A minibinder for a bacterial methyltransferase domain

The target is a bacterial methyltransferase type 11 domain-containing protein.

Target sequence: MVMQLANVVPFGRSFDEYQQMFSLCTSDLSKQILGVGDGPASFNAEATQQGFQVTSIDPVYAFNGAEIQQRFDAVVDDIIDQVKSSPDDWIWSYHQSPEDLRQNREQVLQKFLQDYESGKQAGRYLVGELPNLPFADNQFDLALCSHFLFLYSDHVDEAFHHSAIHEMLRISSEIRIFPLLTLMLEQSSYLDSVMQTFKTSGYAVHLTQVPYELQKGGNQMLVIRQTFPSSPSVTLQ

Starting binder sequence: SREEREVRERFRRLVRRLVRLYERRFGARARVKLIPFEFGNGDIYIYIILSSDGSPPLVITEVRISPSPSSR

Predicted starting complex, target first:
């Protein structure tokens, strides 16, 4: 019997939420995209319906749709009731109310479940977790990490964060990480160290403010991108 | 079993640590709610929900307990 930190998001988020959390423009969406730790998000389903190419990887994809539904049903009332008891602890700029939040999460789950079995058969939902992913070098153009890295800084150490980011940069030319707060709603103490390390290693690293906010102060995204100089094919020297 | 006792003790230490972090951060007593869910393969996922009666935010995290990581 082994206890492991789960890297699964409690609720899934919509395509529109991903667009806002990660500032996804049309050119971003036309790329080969990996969602890391997407859980029951409807991003993959909705993006695929629009003709975009998304792969999602999460340990939860080892389970069938009924089990994922049951897990949602086991927690949703408790979570929404607690949000209703202190609504001023949240930012309602995207969701209108606790009732709107619940409706959104239910709709996202249904969109995900309607796609899930066929998506697995198509290879769009894969079982796996950081810091080791079963992909080839440079397989993706853009990797999106939602509500995992930095959020769980109180559970996983700095070395894990560096290993996970190295792995995402091995498989993707650009990565985006949102949000940058811990569970205790503080900026992660690992953020500055990560940014400095990858800047020093020659990556482009920057913070971007995004329009999405639900947790107070959770409105920034980290972008890390490979900046390989164009190698001259022929240099007459 | 020895492994079960060690896992239970590590889980208790994690919950106590999260409670201390919450209370230090928000200056309020944490209430803890644990919501276990068992999957058909024997994995148990436990939501750990921290809350308070005042304005402090809801904190939610999750732990997976499995028979063996290498057998999955």
């Amino acid at each position: 019997m082994v206890m492991q930190l789960a890297n699964v998001v409690p609720f899934g988020r919509s395509f529109d939420e991903y667009q806002q959390m990660f500032s996804l423009c049309t050119s971003d969406l036309s790329k080969q995209i990996l969602g890391v730790g997407d859980g029951p998000a409807s991003f993959n389903a909705e993006a695929t319906q629009q003709g975009f190419q998304v792969t999602s990887i999460d340990p939860v994809y080892a389970f069938n749709g009924a089990e994922i539904q049951q897990r949602f049903d086991a927690v949703v009332d408790d979570i929404i009731d607690q949000v209703k008891s202190s609504p001023d602890d949240w930012i309602w700029s995207y969701h209108q109310s606790p009732e709107d939040l619940r409706q959104n999460r239910e709709q996202v789950l249904q969109k995900f479940l309607q796609d899930y079995e066929s998506g697995k058969q198509a290879g769009r939902y894969l079982v796996g977790e950081l810091p080791n992913l079963p992909f080839a070098d440079n397989q993706f153009d853009l990797a999106l990490c939602s509500h995992f890295l930095f959020l769980y800084s109180d559970h996983v150490d700095e070395a894990f964060h560096h290993s996970a980011i190295h792995e995402m940069l091995r498989i993707s030319s650009e990565i985006r990480i949102f949000p940058l707060l811990t569970l205790m709603l503080e900026q992660s103490s690992y953020l500055d160290s990560v940014m400095q390390t990858f800047k020093t290693s020659g990556y482009a690293v920057h913070l971007t403010q995004v329009p999405y906010e639900l947790q107070k102060g959770g409105n920034q995204m980290l972008v890390i991108r490979q900046t390989f100089p164009s190698s001259p094919s022929v240099t007459l020297q | 079993s020895r492994e079960e006792r060690e896992v239970r003790e590590r889980f208790r230490r994690l919950v106590r640590r999260l409670v201390r972090l919450y209370e230090r951060r928000f200056g309020a007593r944490a209430r803890v709610k644990l919501i276990p869910f068992e999957f058909g393969n024997g994995d148990i996922y436990i939501y750990i929900i921290l809350s308070s009666d005042g304005s402090p935010p809801l904190v939610i995290t999750e732990v997976r307990i499995s028979p063996s990581p290498s057998s999955r």

All structures and binding effects here are predictions from computer-modelled interfaces, not measurements.

The first mutant combines F26W, in the binder's helix, with P56G, in a loop. F26 rests against the target's M184, while P56 only grazes its D89. Bearing these substitutions, the binder is predicted to bind more strongly, and it becomes the best design so far. W26 keeps M184 and also reaches the target's L185, which the binder's P57 releases, while G56 makes no lasting contact. The larger ring may cover this hydrophobic patch better, although a more flexible loop could also contribute.

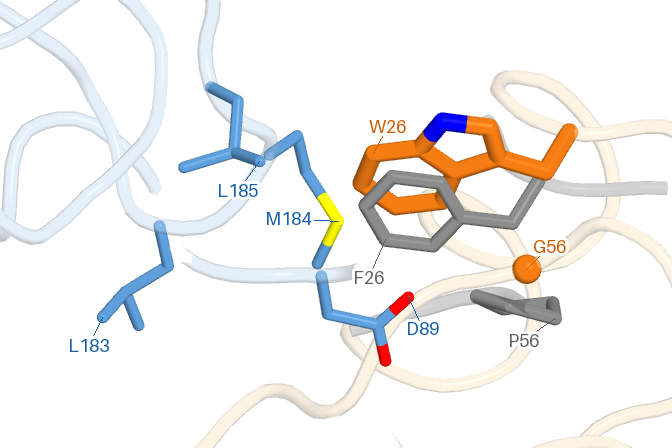
F26W and P56G near the target's D89, L183, M184 and L185, with old side chains in gray, new ones in orange and target residues in blue. Here and below, any dashes link polar atoms that lie close in one sampled model; the text goes by what most predictions agree on, which may be fewer bonds.

The next mutant pairs L14T in the helix with G40K in a loop. L14 touches the target's M3 and H155, and G40 brushes its E67. The pair has a neutral influence on predicted binding and is not kept. T14 loses H155 and scarcely reaches M3, while K40 hydrogen-bonds to E67 through its backbone. Small losses and gains may cancel, or neither position may matter much.

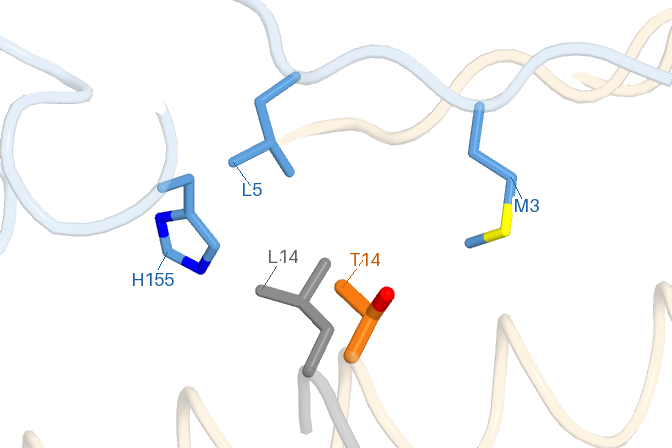
L14T beside the target's M3, L5 and H155.

D43N alters a second-strand residue lying against the target's F63, and G56D replaces the contact-free loop glycine. The predicted result is a setback, and both are dropped. N43 hardly meets F63, D56 sits at the fringe of the target's S86 and D89, and the binder's L58 loses a backbone hydrogen bond to D89. Bringing two carboxylates together may unsettle the loop, though the weakened F63 contact could matter too.

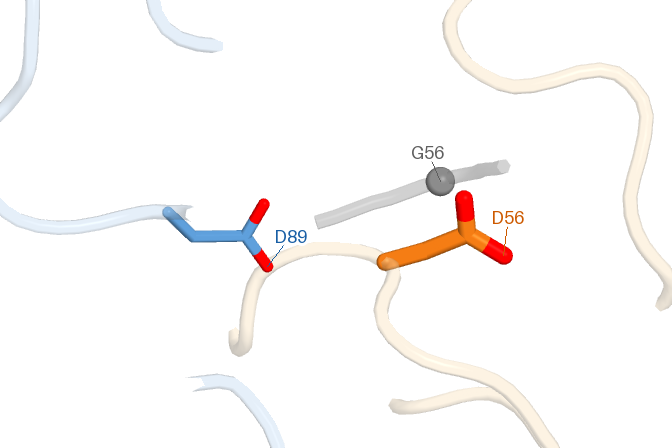
G56D beside the target's D89.

R10N changes a helix residue that leans on the target's M3, and F37I replaces a first-strand ring spanning its Q70, R71 and A74. These mutations make the binder bind worse in the model, and neither is retained. N10 is only marginally in touch with M3, and I37 keeps just A74. Both side chains are smaller, so lost coverage is a likely cause.

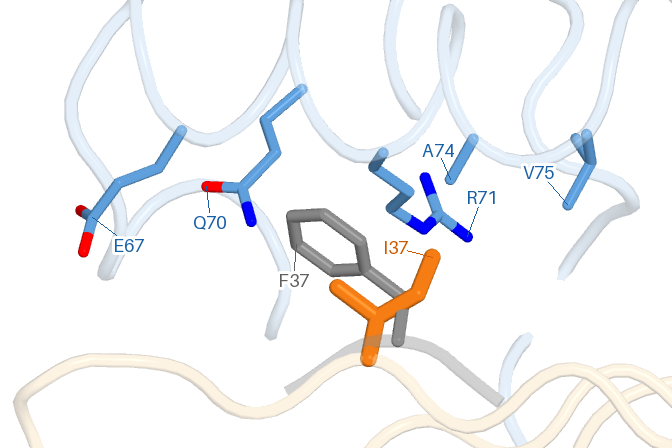
F37I with the target's E67, Q70, R71, A74 and V75.

W26E replaces the tryptophan on the target's M184 and L185, while E62W replaces a third-strand glutamate that touches its A6 and forms a salt bridge with its R71. The prediction flags a large loss of affinity, and the mutant is discarded. E26 has no stable partner, and W62 meets the target's A6, V8 and V9 but cannot pair with the charge of R71. Giving up both a hydrophobic contact and a salt bridge probably outweighs the new packing.

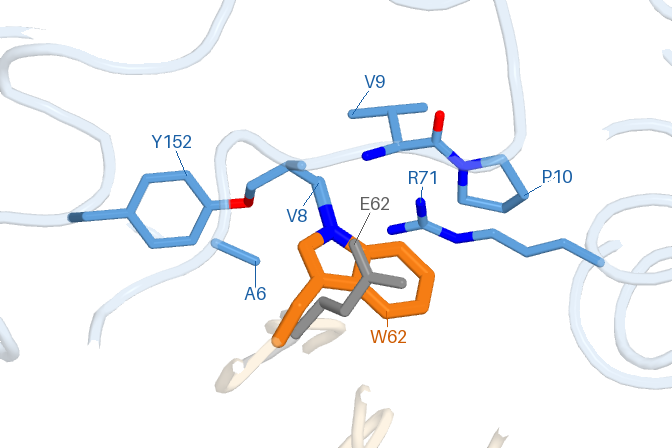
E62W among the target's A6, V8, V9, P10, R71 and Y152.

R10E reverses the charge next to the target's M3, and F39A removes a first-strand ring that contacts its F63, E67 and R71. If tested, this mutant is expected to come out far behind the best design so far, which stays in place. E10 still touches M3, but A39 retains only F63, and the binder's N41 and D43 lose their hold on that residue. The ring may anchor this end of the sheet, although the charge reversal could share the blame.

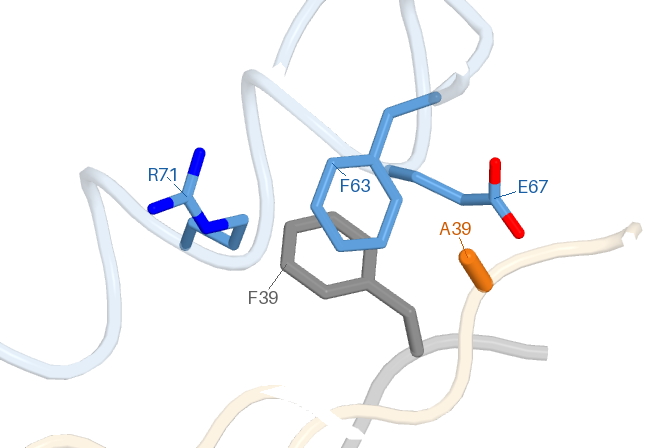
F39A facing the target's F63, E67 and R71.

Another mutant carries R10Y, F11I and P57N. In the helix, R10 and F11 both contact the target's M3, and in the loop, P57 lies against its D89. With these substitutions the binder is predicted to bind far less strongly, and they are set aside. The model finds no reliable docking arrangement, so contacts cannot explain the result. Disturbed packing around M3 and a loosened loop are both plausible.

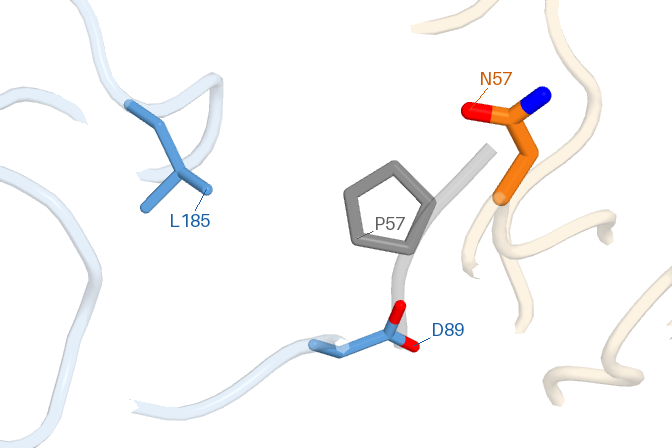
P57N, overlaid on the earlier design's pose, near the target's D89 and L185.

K33R exchanges the first-strand lysine that forms a salt bridge with the target's D78, and P57R replaces the proline beside its D89. Together they strongly disfavor predicted binding and are not adopted. The binder's placement is uncertain, even though arginine could in principle pair with either aspartate. Both mutants lacking P57 fare badly, suggesting that its rigid ring shapes the loop, but neither changes it alone.

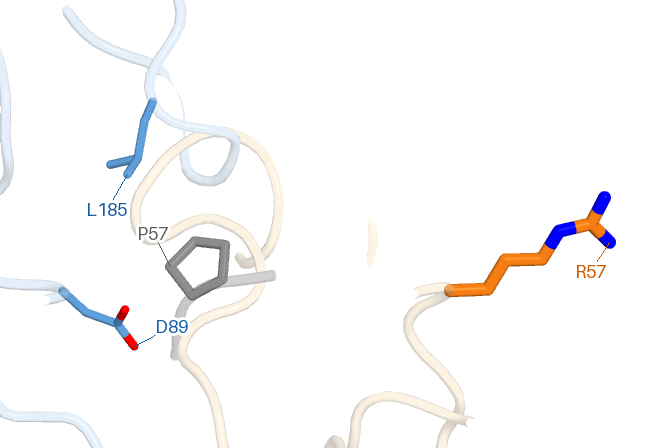
P57R, superimposed on the earlier design's pose, with the target's D89 and L185.

E4D shortens a helix residue touching the target's M1, and N41F puts a ring on a loop residue touching its F63. In sum, the pair is a major predicted setback and goes no further. No dependable complex emerges, leaving the cause open. Asparagine often supports tight turns that suit phenylalanine poorly, and aspartate favors helices less than glutamate does.

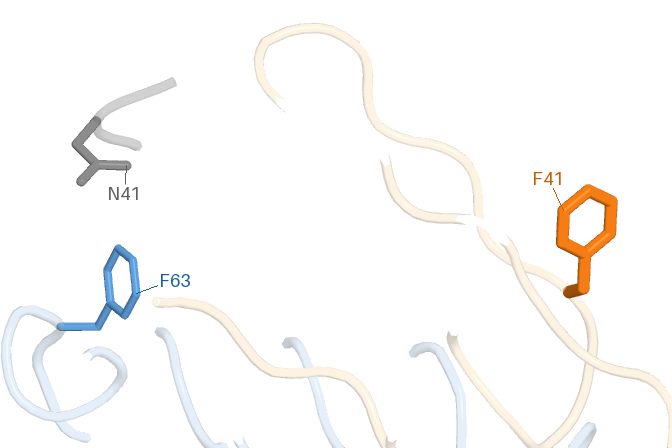
N41F, placed on the earlier design's pose, next to the target's F63.

L14F in the helix comes with the loop mutations S55R and L58P. L14 contacts the target's M3 and H155, and S55 has no steady partner. L58 touches the target's Q82, V83 and W90 and hydrogen-bonds to D89 through its backbone. The mutations make the binder bind better in the model, and all three enter the best design so far. F14 adds the target's L5, R55 stays unengaged, and P58 sits against Q82, D89 and W90 without the hydrogen bond. Consecutive prolines may hold the loop in a fitting shape, but no mutation can be credited individually.

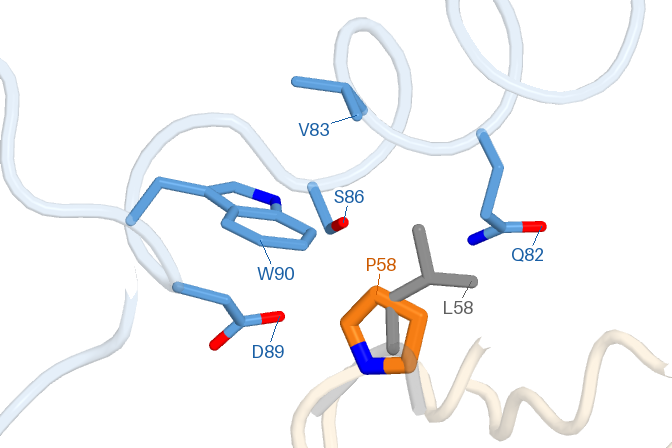
L58P among the target's Q82, V83, S86, D89 and W90.

The following mutant combines R10I, P58Q and T61I. R10 touches the target's M3, and P58 its Q82, D89 and W90. T61, in the third strand, hydrogen-bonds to the target's Y152 and contacts L183. A steep drop in affinity is predicted, and the mutant is rejected. The model cannot place it with confidence, so any reason is tentative. Glutamine may suit the W90 surface less than leucine or proline, and isoleucine lacks the hydroxyl of T61.

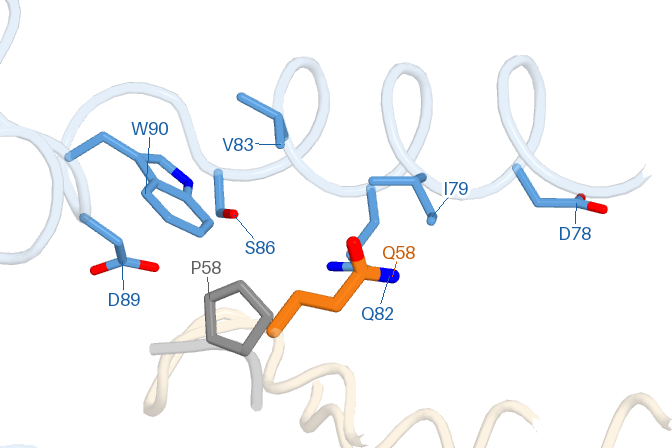
P58Q, overlaid on the earlier design's pose, near the target's I79, Q82, V83, D89 and W90.

R25E in the helix is paired with Y45F in the second strand. R25 lies against the target's M184 and E186, hydrogen-bonding to the backbone of the former and forming a salt bridge with the latter. Y45 contacts the target's F63 and R71. This mutant is expected to finish behind the best design so far and is not kept. F45 preserves its contacts, whereas E25 loses both polar links and sets a negative charge beside E186. The charge reversal is the likelier cause, though it is not tried alone.

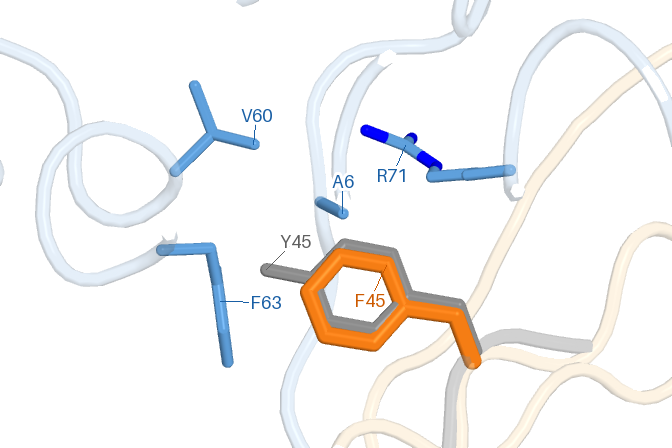
Y45F with the target's A6, V60, F63 and R71.

Y47F and S51L both fall in the second strand. Y47 touches the target's P10, V75 and I79, while S51 just skims its Q82. Bearing both, the binder is predicted to bind more strongly and takes over as the best design so far. F47 contacts P10, R71 and V75, L51 lies across the target's D78 and Q82, and the binder's W26 gains a hydrogen bond to the target's D89. Removing a hydroxyl from largely nonpolar surroundings and extending the packing along the target's helix could each help.

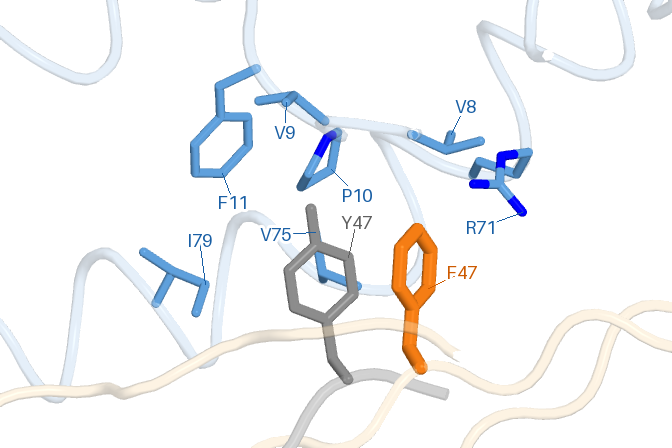
Y47F near the target's V8, V9, P10, R71, V75 and I79.

V63N and R64S alter neighbors in the third strand. V63 touches the target's M3, while R64 pairs backbone to backbone with its Q4, makes a further hydrogen bond to that residue and forms a salt bridge with its E129. The mutations heavily disfavor predicted binding and are abandoned. No trustworthy bound structure is obtained. Serine cannot form the salt bridge, and asparagine suits a strand less than valine, so the pairing of the two proteins' strands may weaken.

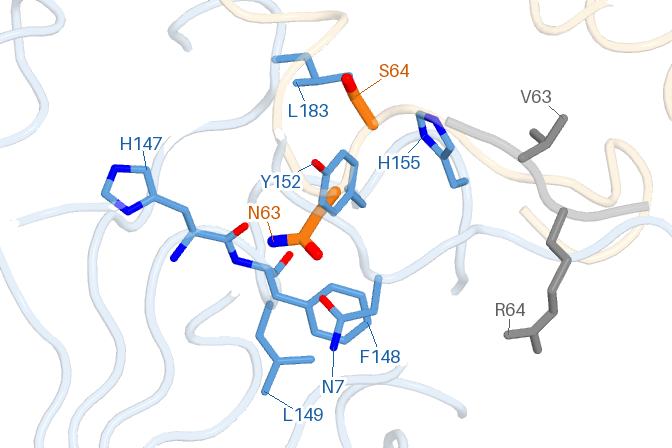
V63N and R64S, laid onto the earlier design's pose, with the target's N7, Y152, H155 and L183 among the residues drawn.

F14I changes the helix residue now resting on the target's H155, and G54S changes a loop glycine at the edge of its Q82 and S85. The predicted change is neutral, and neither is carried forward. I14 keeps H155, while S54 makes no persistent contact. Together with the L14T mutant, this suggests that binder position 14 does not need a ring.

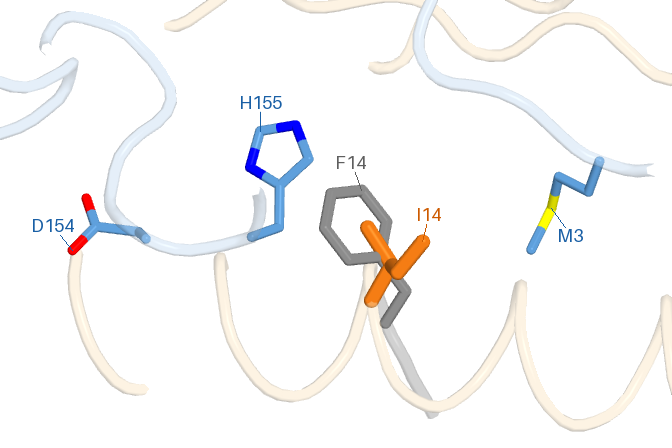
F14I beside the target's M3, D154 and H155.

The best design overall is the one completed by Y47F and S51L, which also carries L14F, F26W, S55R, P56G and L58P. It is predicted to bind far better than the starting binder, with a confidently modelled interface.

Final binder sequence: SREEREVRERFRRFVRRLVRLYERRWGARARVKLIPFEFGNGDIYIFIILLSDGRGPPVITEVRISPSPSSR

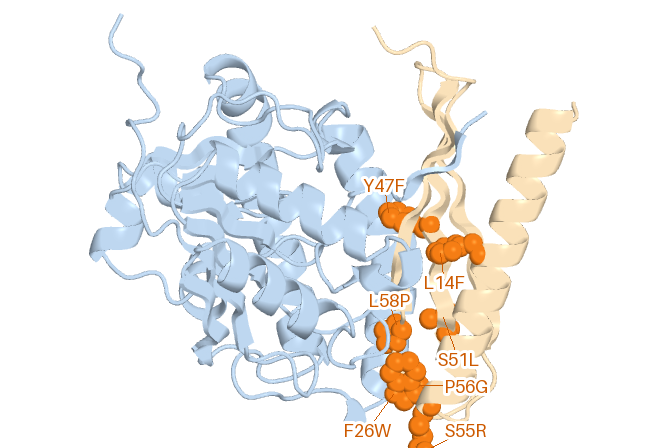
The whole final complex, with the target in pale blue, the binder in pale orange and side chains that differ from the start as orange spheres.

The predictions favor a binder whose third strand pairs with the target's N-terminal strand through the backbones of E62, R64 and S66. Charges should complement the target, with the binder's E62 facing R71, R64 facing E129, R25 facing E186 and K33 facing D78. The target's M184 and L185 suit a large hydrophobic residue such as W26, and its M3 is covered by the binder's R10, F11 and V63.

Along the target's helix from F63 to Q82, the models favor aromatic rings at binder positions 37, 39 and 47 and leucine at 51, followed by a loop with glycine at 56 and prolines at 57 and 58 against the target's D89 and W90. Binder position 14 appears tolerant. The changes to avoid are shrinking the rings at 37 and 39, replacing the prolines with polar residues, breaking the salt bridges, and placing acids beside the target's D89 or E186. Since every mutant combines changes, these preferences for single positions remain inferences.